# Shaping a minibinder against the helices and loops of HI_1333

The surface that this binder covered on HI_1333, an RNA-binding protein from Haemophilus influenzae, had two kinds of terrain. Glycine-rich loops offered exposed backbone, while the neighbouring helices presented nonpolar side chains bordered by charged and polar ones. All structures and outcomes here came from a structural model, so they are plausible predictions that no experiment has checked.

Target sequence: MTTLSTKQKQFLKGLAHHLNPVVMLGGNGLTEGVLAEIENALNHHELIKVKVAGADRETKQLIINAIVRETKAAQVQTIGHILVLYRPSEEAKIQLPRK

Starting binder, 74 residues: QQQQQQQSRRLKALAKIIEAVIAQAIAKGNESALLKFYAYQAKGFSKEERKEFKELWKKIWEEEKKKYKKKKKQ

Predicted complex (target, then binder):
């Protein structure tokens, strides 16, 4: 489980501002394929956006928590239908500020 | 054989998703949200996929309720 301080989250929010979603939940909701896409995207980019559309607030929260649990990524931010995730890769491409 | 392996992987991942959702809802006492999630997740399923989903849900629901009862006794 990746744990971030408030300072680290703010840094990542700044980096994420210009990103477009790289994974989108489709008509079949959260699937093995969607999870695999998220895993691959986290391994390559460490910081990604996932679009979770077509769900009410409670359903969206359950989906987000399931993604976080299964990927062990940190939830940086959620704005509307966009979930921002961070998980350091072995290459540690993004350098976080100190806590 | 390849189709059966793909179906096994798909069912395994689906089971993990169901487990995460049910465990969270039981722990927070927000079981009413499960009905909405079920409808959302199944909306694009075929008749066969809905049957698989229902069977997995039923099995995992019973397992997670047993886990929660054990936790409460501690």
């Amino acid at each position: 489980m990746t744990t971030l301080s408030t300072k680290q989250k703010q840094f990542l929010k700044g980096l994420a501002h210009h990103l477009n979603p790289v994974v989108m939940l489709g008509g079949n909701g959260l699937t093995e394929g969607v999870l695999a896409e998220i895993e691959n995207a986290l391994n390559h980019h460490e910081l990604i956006k996932v679009k979770v559309a077509g769900a009410d607030r409670e359903t969206k929260q359950l989906i987000i928590n399931a993604i976080v649990r299964e990927t062990k990524a940190a939830q940086v931010q959620t704005i509307g239908h966009i979930l921002v995730l961070y998980r350091p890769s072995e290459e540690a491409k993004i350098q976080l500020p100190r806590k | 054989q390849q189709q059966q392996q793909q179906q096994s992987r798909r069912l395994k991942a689906l089971a993990k998703i169901i487990e995460a959702v049910i465990a969270q809802a039981i722990a927070k006492g927000n079981e009413s949200a499960l009905l909405k999630f079920y409808a959302y997740q199944a909306k694009g399923f075929s008749k066969e996929e809905r049957k698989e989903f229902k069977e997995l849900w039923k099995k995992i629901w019973e397992e997670e309720k047993k886990k929660y009862k054990k936790k409460k006794k501690q």

The binder's first helix lay mainly against the target's helices, and its second reached across to the loops. Each round made one or two substitutions in the incumbent, the best design so far, and they were carried forward only if the variant outperformed it.

## The loops and the charged rim

Round 1 made Q41F in the binder's second helix, where the glutamine had hydrogen-bonded to the backbone of target N28 and L30 and rested against G29 and L30. The substitution was predicted to be severely damaging. No reliable bound arrangement emerged, probably because a phenyl ring cannot supply the hydrogen bonds that an amide offers to exposed backbone.

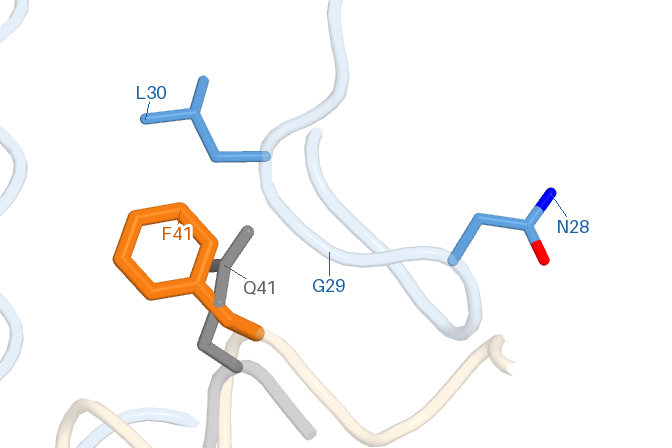
Q41F beside target N28, G29 and L30, with the old side chain in gray, the new one in orange and target residues in blue. Each close-up shows one of several predicted models, with close polar atoms joined by dashes; the text goes by what most predictions agree on, which may be fewer bonds.

Round 2 combined E19K and Y40F. Binder E19 had formed a salt bridge with target R69, while Y40 had nestled among target G29, G54, A55, T59 and I63 and hydrogen-bonded to the A53 backbone. The modelled interface deteriorated. F40 kept the packing and added target L25 but lacked the hydrogen bond, K19 only grazed R69, and binder K36 lost its salt bridge to target D56. Either the charge reversal or the missing hydroxyl could have been responsible.

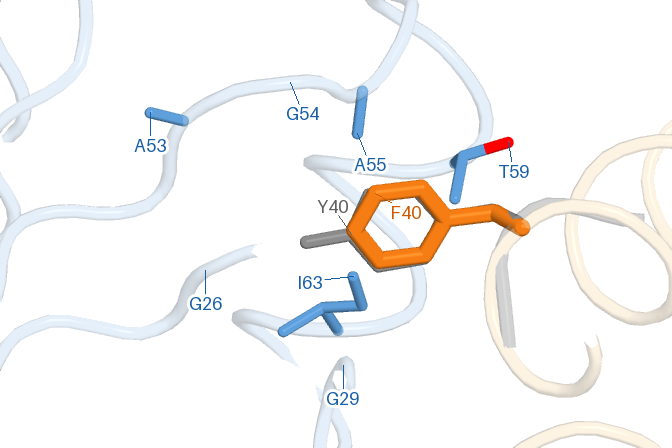
Y40F among target G29, A53, G54, A55, T59 and I63.

In round 3, A20K replaced a first-helix alanine lying against target A66 and R69, and K36E reversed a second-helix charge paired with target D56 and E58. Together they were predicted to be very harmful, and the binder could not be placed with confidence. Repulsion between the new glutamate and the acidic patch was a plausible cause, though the lysine may have contributed.

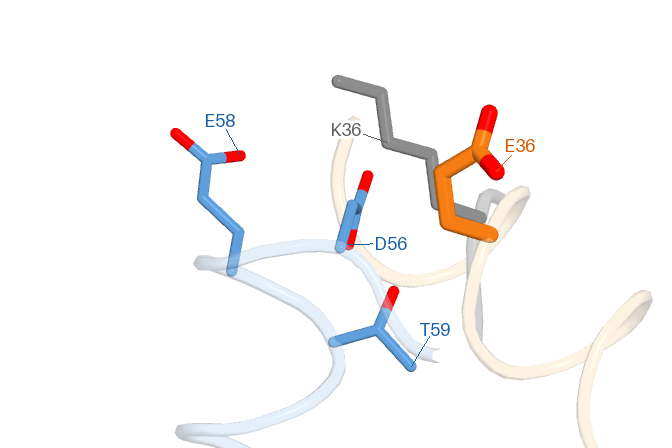
K36E near target D56, E58 and T59.

Round 4 tested Y40V alone, replacing the tyrosine that spanned the target's loops and its helical T59 and I63. The modelled interface deteriorated sharply, leaving no dependable pose. Valine was probably too short to fill the space beside the target's glycines, where an aromatic ring could lie close to the backbone.

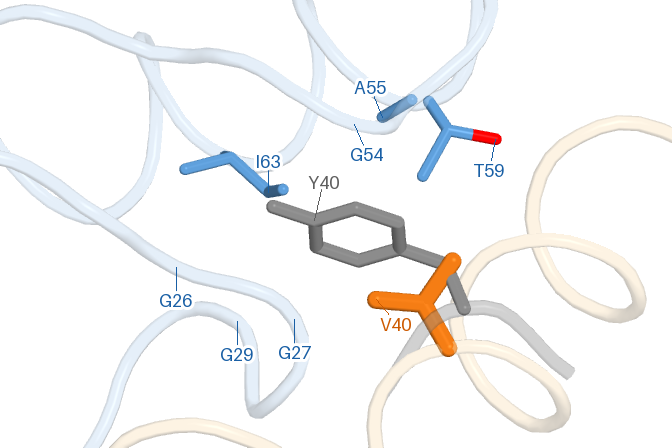
Y40V with target G29, G54, A55, T59 and I63.

Round 5 enlarged two binder alanines through A20Y and A33K. The former had touched target A66 and R69, the latter target E58. This pairing was predicted to be highly damaging. Without a trustworthy complex, crowding at either site was only a possible explanation, and any attraction between lysine and E58 was apparently insufficient.

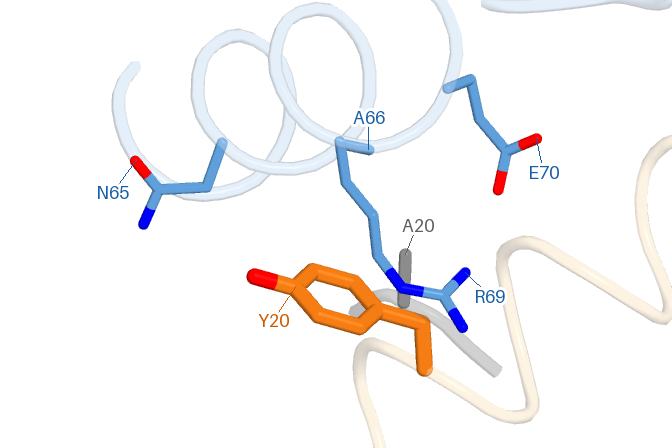
A20Y facing target N65, A66, R69 and E70.

## The binder's loop and the helices before it

Round 6 introduced F45W in the loop after the second helix, where phenylalanine had only brushed target N28. The change was predicted to be very harmful, with no convincing placement of the binder. So faint an original contact did not explain the result; the larger ring may have disturbed the binder's own fold.

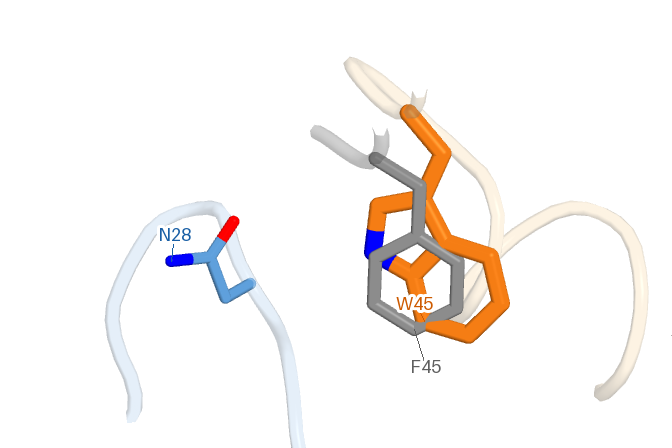
F45W near target N28.

Round 7 changed the same loop with G44A and F45Y. Binder G44 had skimmed target G27 and N28, and F45 had skimmed N28. The modelled interface deteriorated, even though contacts were added. A44 settled against N28, Y45 lightly met target L30 and T31, binder R10 reached target E32, and Y40 hydrogen-bonded to the backbone of target L25 and G26. These gains left the decline unexplained, a reminder that more contacts need not mean a better design.

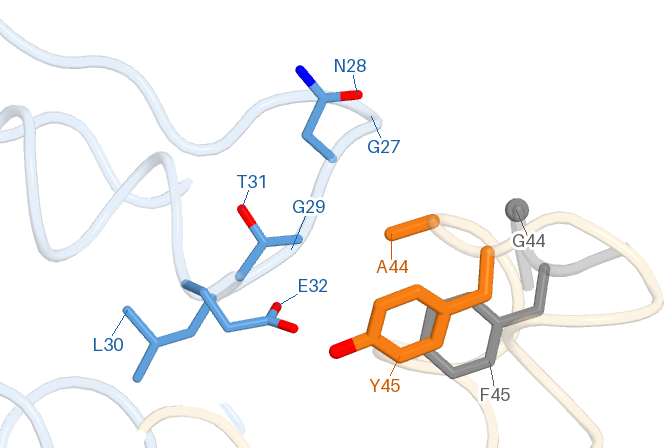
G44A and F45Y along the target stretch from G27 to E32.

Round 8 paired I17V with Y40N. The first-helix isoleucine had leaned on target L30, T31 and L35, while the tyrosine occupied its site between loops and helix. The predicted damage was severe, and no credible complex remained. Both substitutions removed nonpolar bulk, so lost packing seemed likely, but their shares could not be separated.

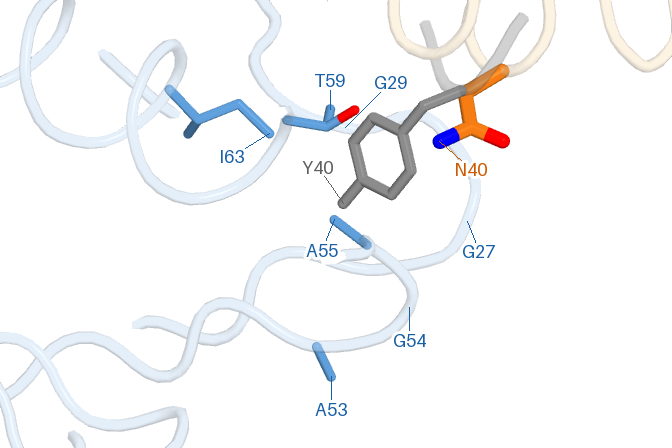
Y40N amid target G29, A53, G54, A55, T59 and I63.

Round 9 exchanged two second-helix lysines through K36H and K43Q. K36 had made salt bridges with target D56 and E58, whereas K43 had scarcely reached target G27 and G54. The combination was predicted to be harmful. H36 touched and hydrogen-bonded to D56, and Q43 bonded to the G27 backbone. These mostly neutral interactions may have been poor compensation for the lost charge pairing.

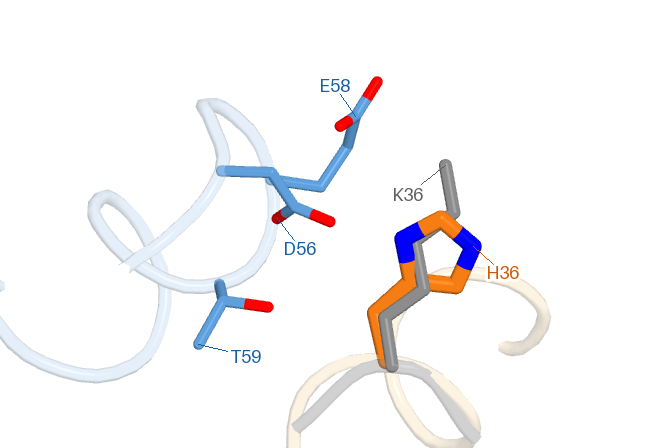
K36H beside target D56, E58 and T59.

Round 10 brought A13H, at an alanine against target E32, and F37Q, at a ring against target T59 and I63. The modelled interface deteriorated greatly, and the binder's position became uncertain. Polar glutamine probably covered that largely nonpolar patch poorly, although histidine's added bulk could also have mattered.

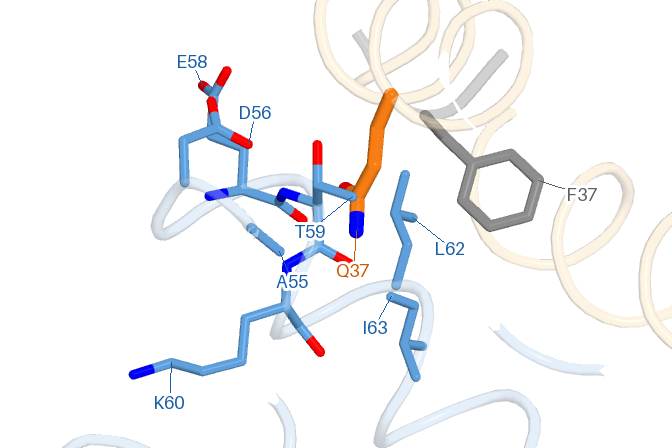
F37Q, with the variant laid onto the earlier design's pose, near target T59, L62 and I63.

## Along the target helix from E58 to E70

Round 11 made K16R in the first helix, where lysine had made only glancing contact with target E70. It was predicted to be helpful, and the variant replaced the starting design as incumbent. R16 lay against E70 and formed a salt bridge with it. Since the charge was unchanged, the gain probably came from arginine's longer reach and broad guanidinium group.

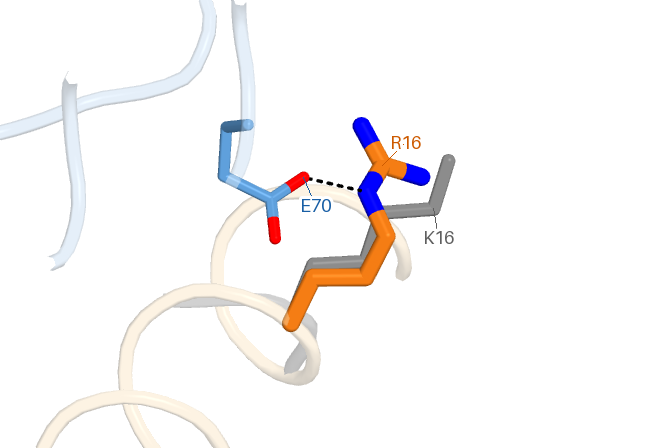
K16R and target E70.

Round 12 tried Q24N and N30D on that background. Binder Q24 had rested against target L62 and N65, hydrogen-bonding to N65 and the L62 backbone; binder N30 had just grazed target E58. The pair was predicted to be strongly damaging. N24 retained the N65 interactions but lost L62, and D30 had no persistent target contact. Uncovering L62 while placing an acid near E58 may have been the cost.

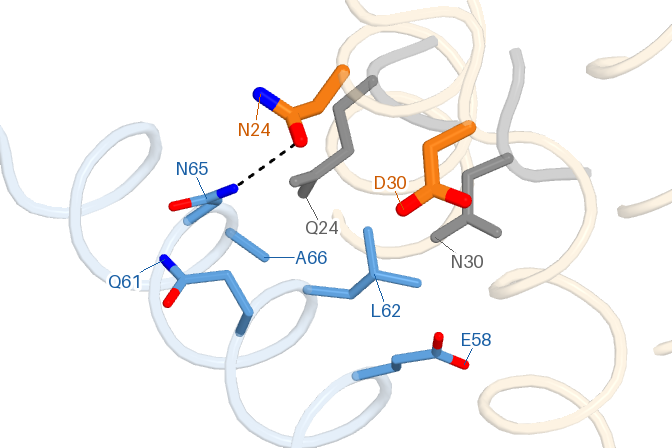
Q24N and N30D with target E58, L62 and N65.

Round 13 replaced the same residues, the glutamine on target L62 and N65 and the asparagine near E58, with Q24A and N30Q. The modelled interface improved, and both joined R16 in the incumbent. A24 sat against target N65 and A66, while Q30 covered L62 and hydrogen-bonded to N65.

Nearby contacts shifted too. Binder A25 met target L62, and binder A20 moved from target A66 and R69 to E70. R16 gave up its packing against E70 but added a salt bridge to target E32. Q30 may have taken over the old glutamine's job while alanine let the helix resettle, though neither substitution was tested alone.

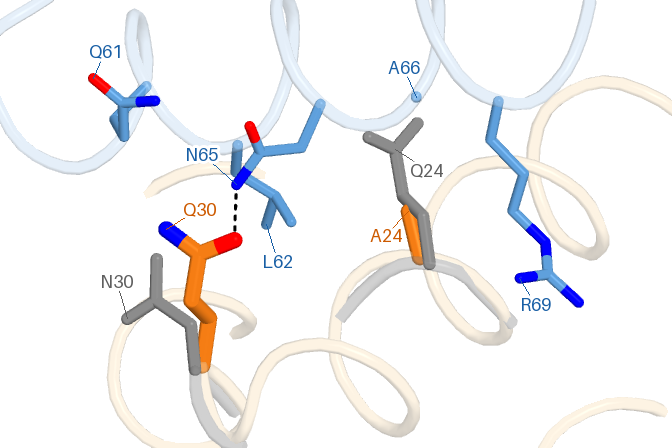
Q24A and N30Q, with the old binder laid onto the new pose, beside target L62, N65 and A66.

Round 14 combined K28N, at a first-helix lysine touching target N65, with G44N, at a loop glycine that now had no lasting target contact. This was predicted to be advantageous, and the incumbent took on both. Binder N28 stayed against N65, and N44 hydrogen-bonded to the backbone of target G27. That bond was an appealing explanation, but a contribution from K28N could not be excluded.

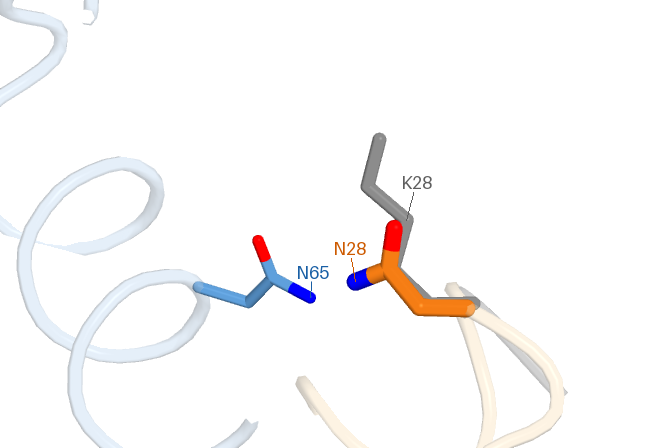
K28N next to target N65.

## The first helix and the periphery

Round 15 made R10Y in the binder's first helix and E62K in its third, where neither residue had consistently touched the target. The substitutions were predicted to be harmless but brought no real gain, so the incumbent stayed. Neither replacement engaged the target, which probably explained the indifference.

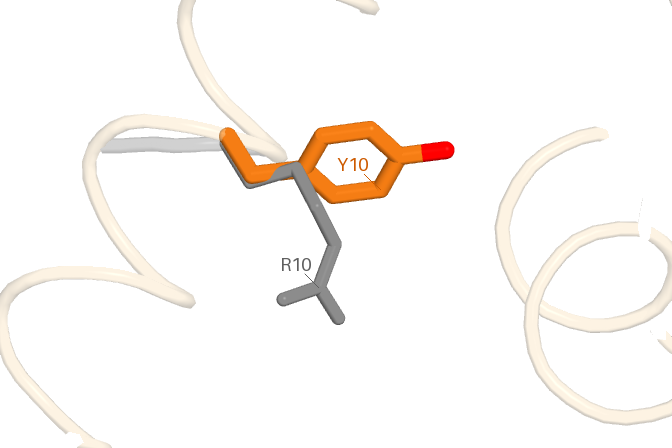
R10Y, with no target residue close enough to be drawn.

Round 16 joined R10Y, at that same unengaged site, to A20L, at the alanine now against target E70. The modelled interface was about as good as before, and neither was kept. Y10 again found no partner. L20 spread across target A66, R69 and E70, and binder I17 gained target E32, but binder L34 lost target L62. The gains and the loss may have cancelled.

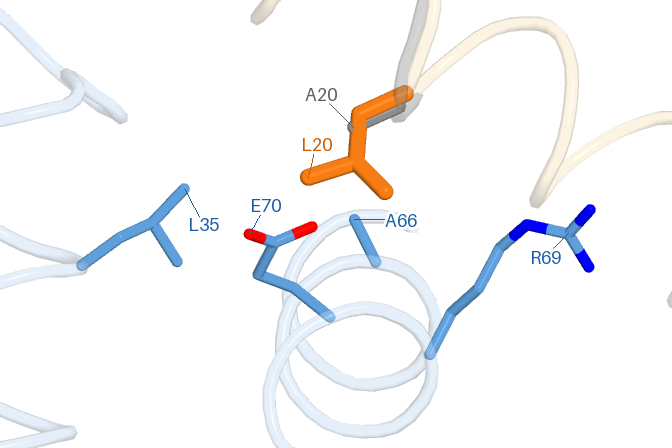
A20L with target L35, A66, R69 and E70.

In round 17, A20L again replaced the alanine on target E70, alongside Q7L at a first-helix position without a stable contact. Predicted to be tolerated but no better, the pair was set aside. L7 remained unengaged, L20 covered target A66, R69 and E70, and I17 reached target E32. R16 lost its salt bridge to target E70, perhaps offsetting the added packing.

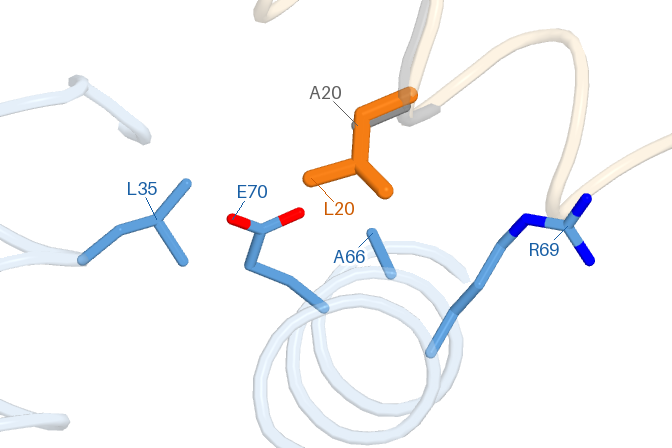
A20L near target L35, A66, R69 and E70.

Round 18 coupled K12R, at a first-helix lysine with no sustained target contact, to A20L at the site facing target E70. The predicted effect was neutral, leaving the incumbent in place. R12 found no regular partner, L20 and I17 made the same additions as before, and binder F37 gained target L62. The contacts did not explain why the extra packing brought no benefit.

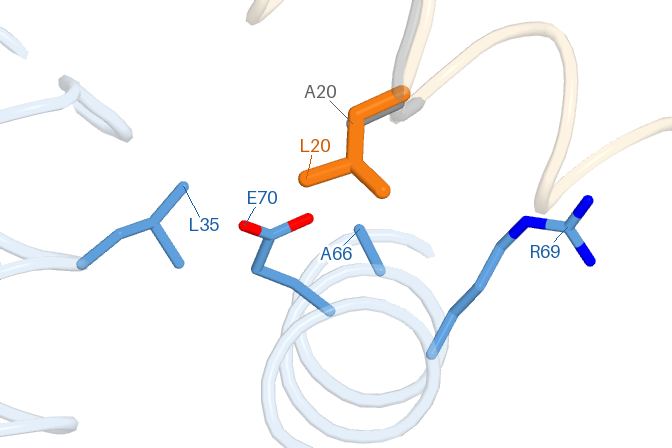
A20L opposite target L35, A66, R69 and E70.

## The whole interface

The best design overall came from round 14 and carried K16R, Q24A, K28N, N30Q and G44N. Its interface was modelled with confidence and predicted to be far better than that of the start.

Final sequence: QQQQQQQSRRLKALARIIEAVIAAAIANGQESALLKFYAYQAKNFSKEERKEFKELWKKIWEEEKKKYKKKKKQ

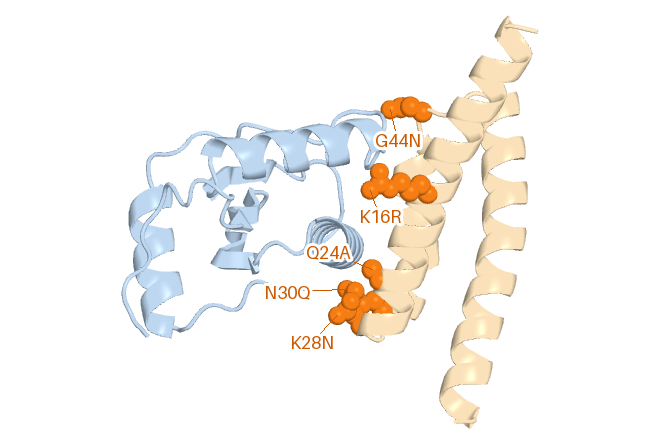
The final complex, with the target in pale blue, the binder in pale orange and side chains that differ from the start as orange spheres.

At the target's loops, the predictions favored an aromatic ring at binder position 40 and amides that could bond to backbone, namely Q41 and, less certainly, N44. Tyrosine remained the best-supported ring, although its bond to target A53 was absent from the final model. Binder I17, V21, L34 and F37 supplied nonpolar cover for target L30, L35, L62 and I63.

Around the rim, they favored positive charge facing the target's acids, with arginine at binder position 16 for E32 and E70 and lysine at 36 for E58. Near target L62 and N65, the preferred combination was a small A24 with a longer, polar Q30. Binder position 20 accepted leucine in the final background without benefit, and variants at peripheral positions 7, 10, 12 and 62 offered no gain.

The predictions argued most directly against phenylalanine at binder position 41, valine at 40 and tryptophan at 45. On the weaker evidence of paired substitutions, they also favored keeping 13 and 33 small, keeping 37 nonpolar, retaining E19, and avoiding acids at 30 and 36, near the target's own negative charge.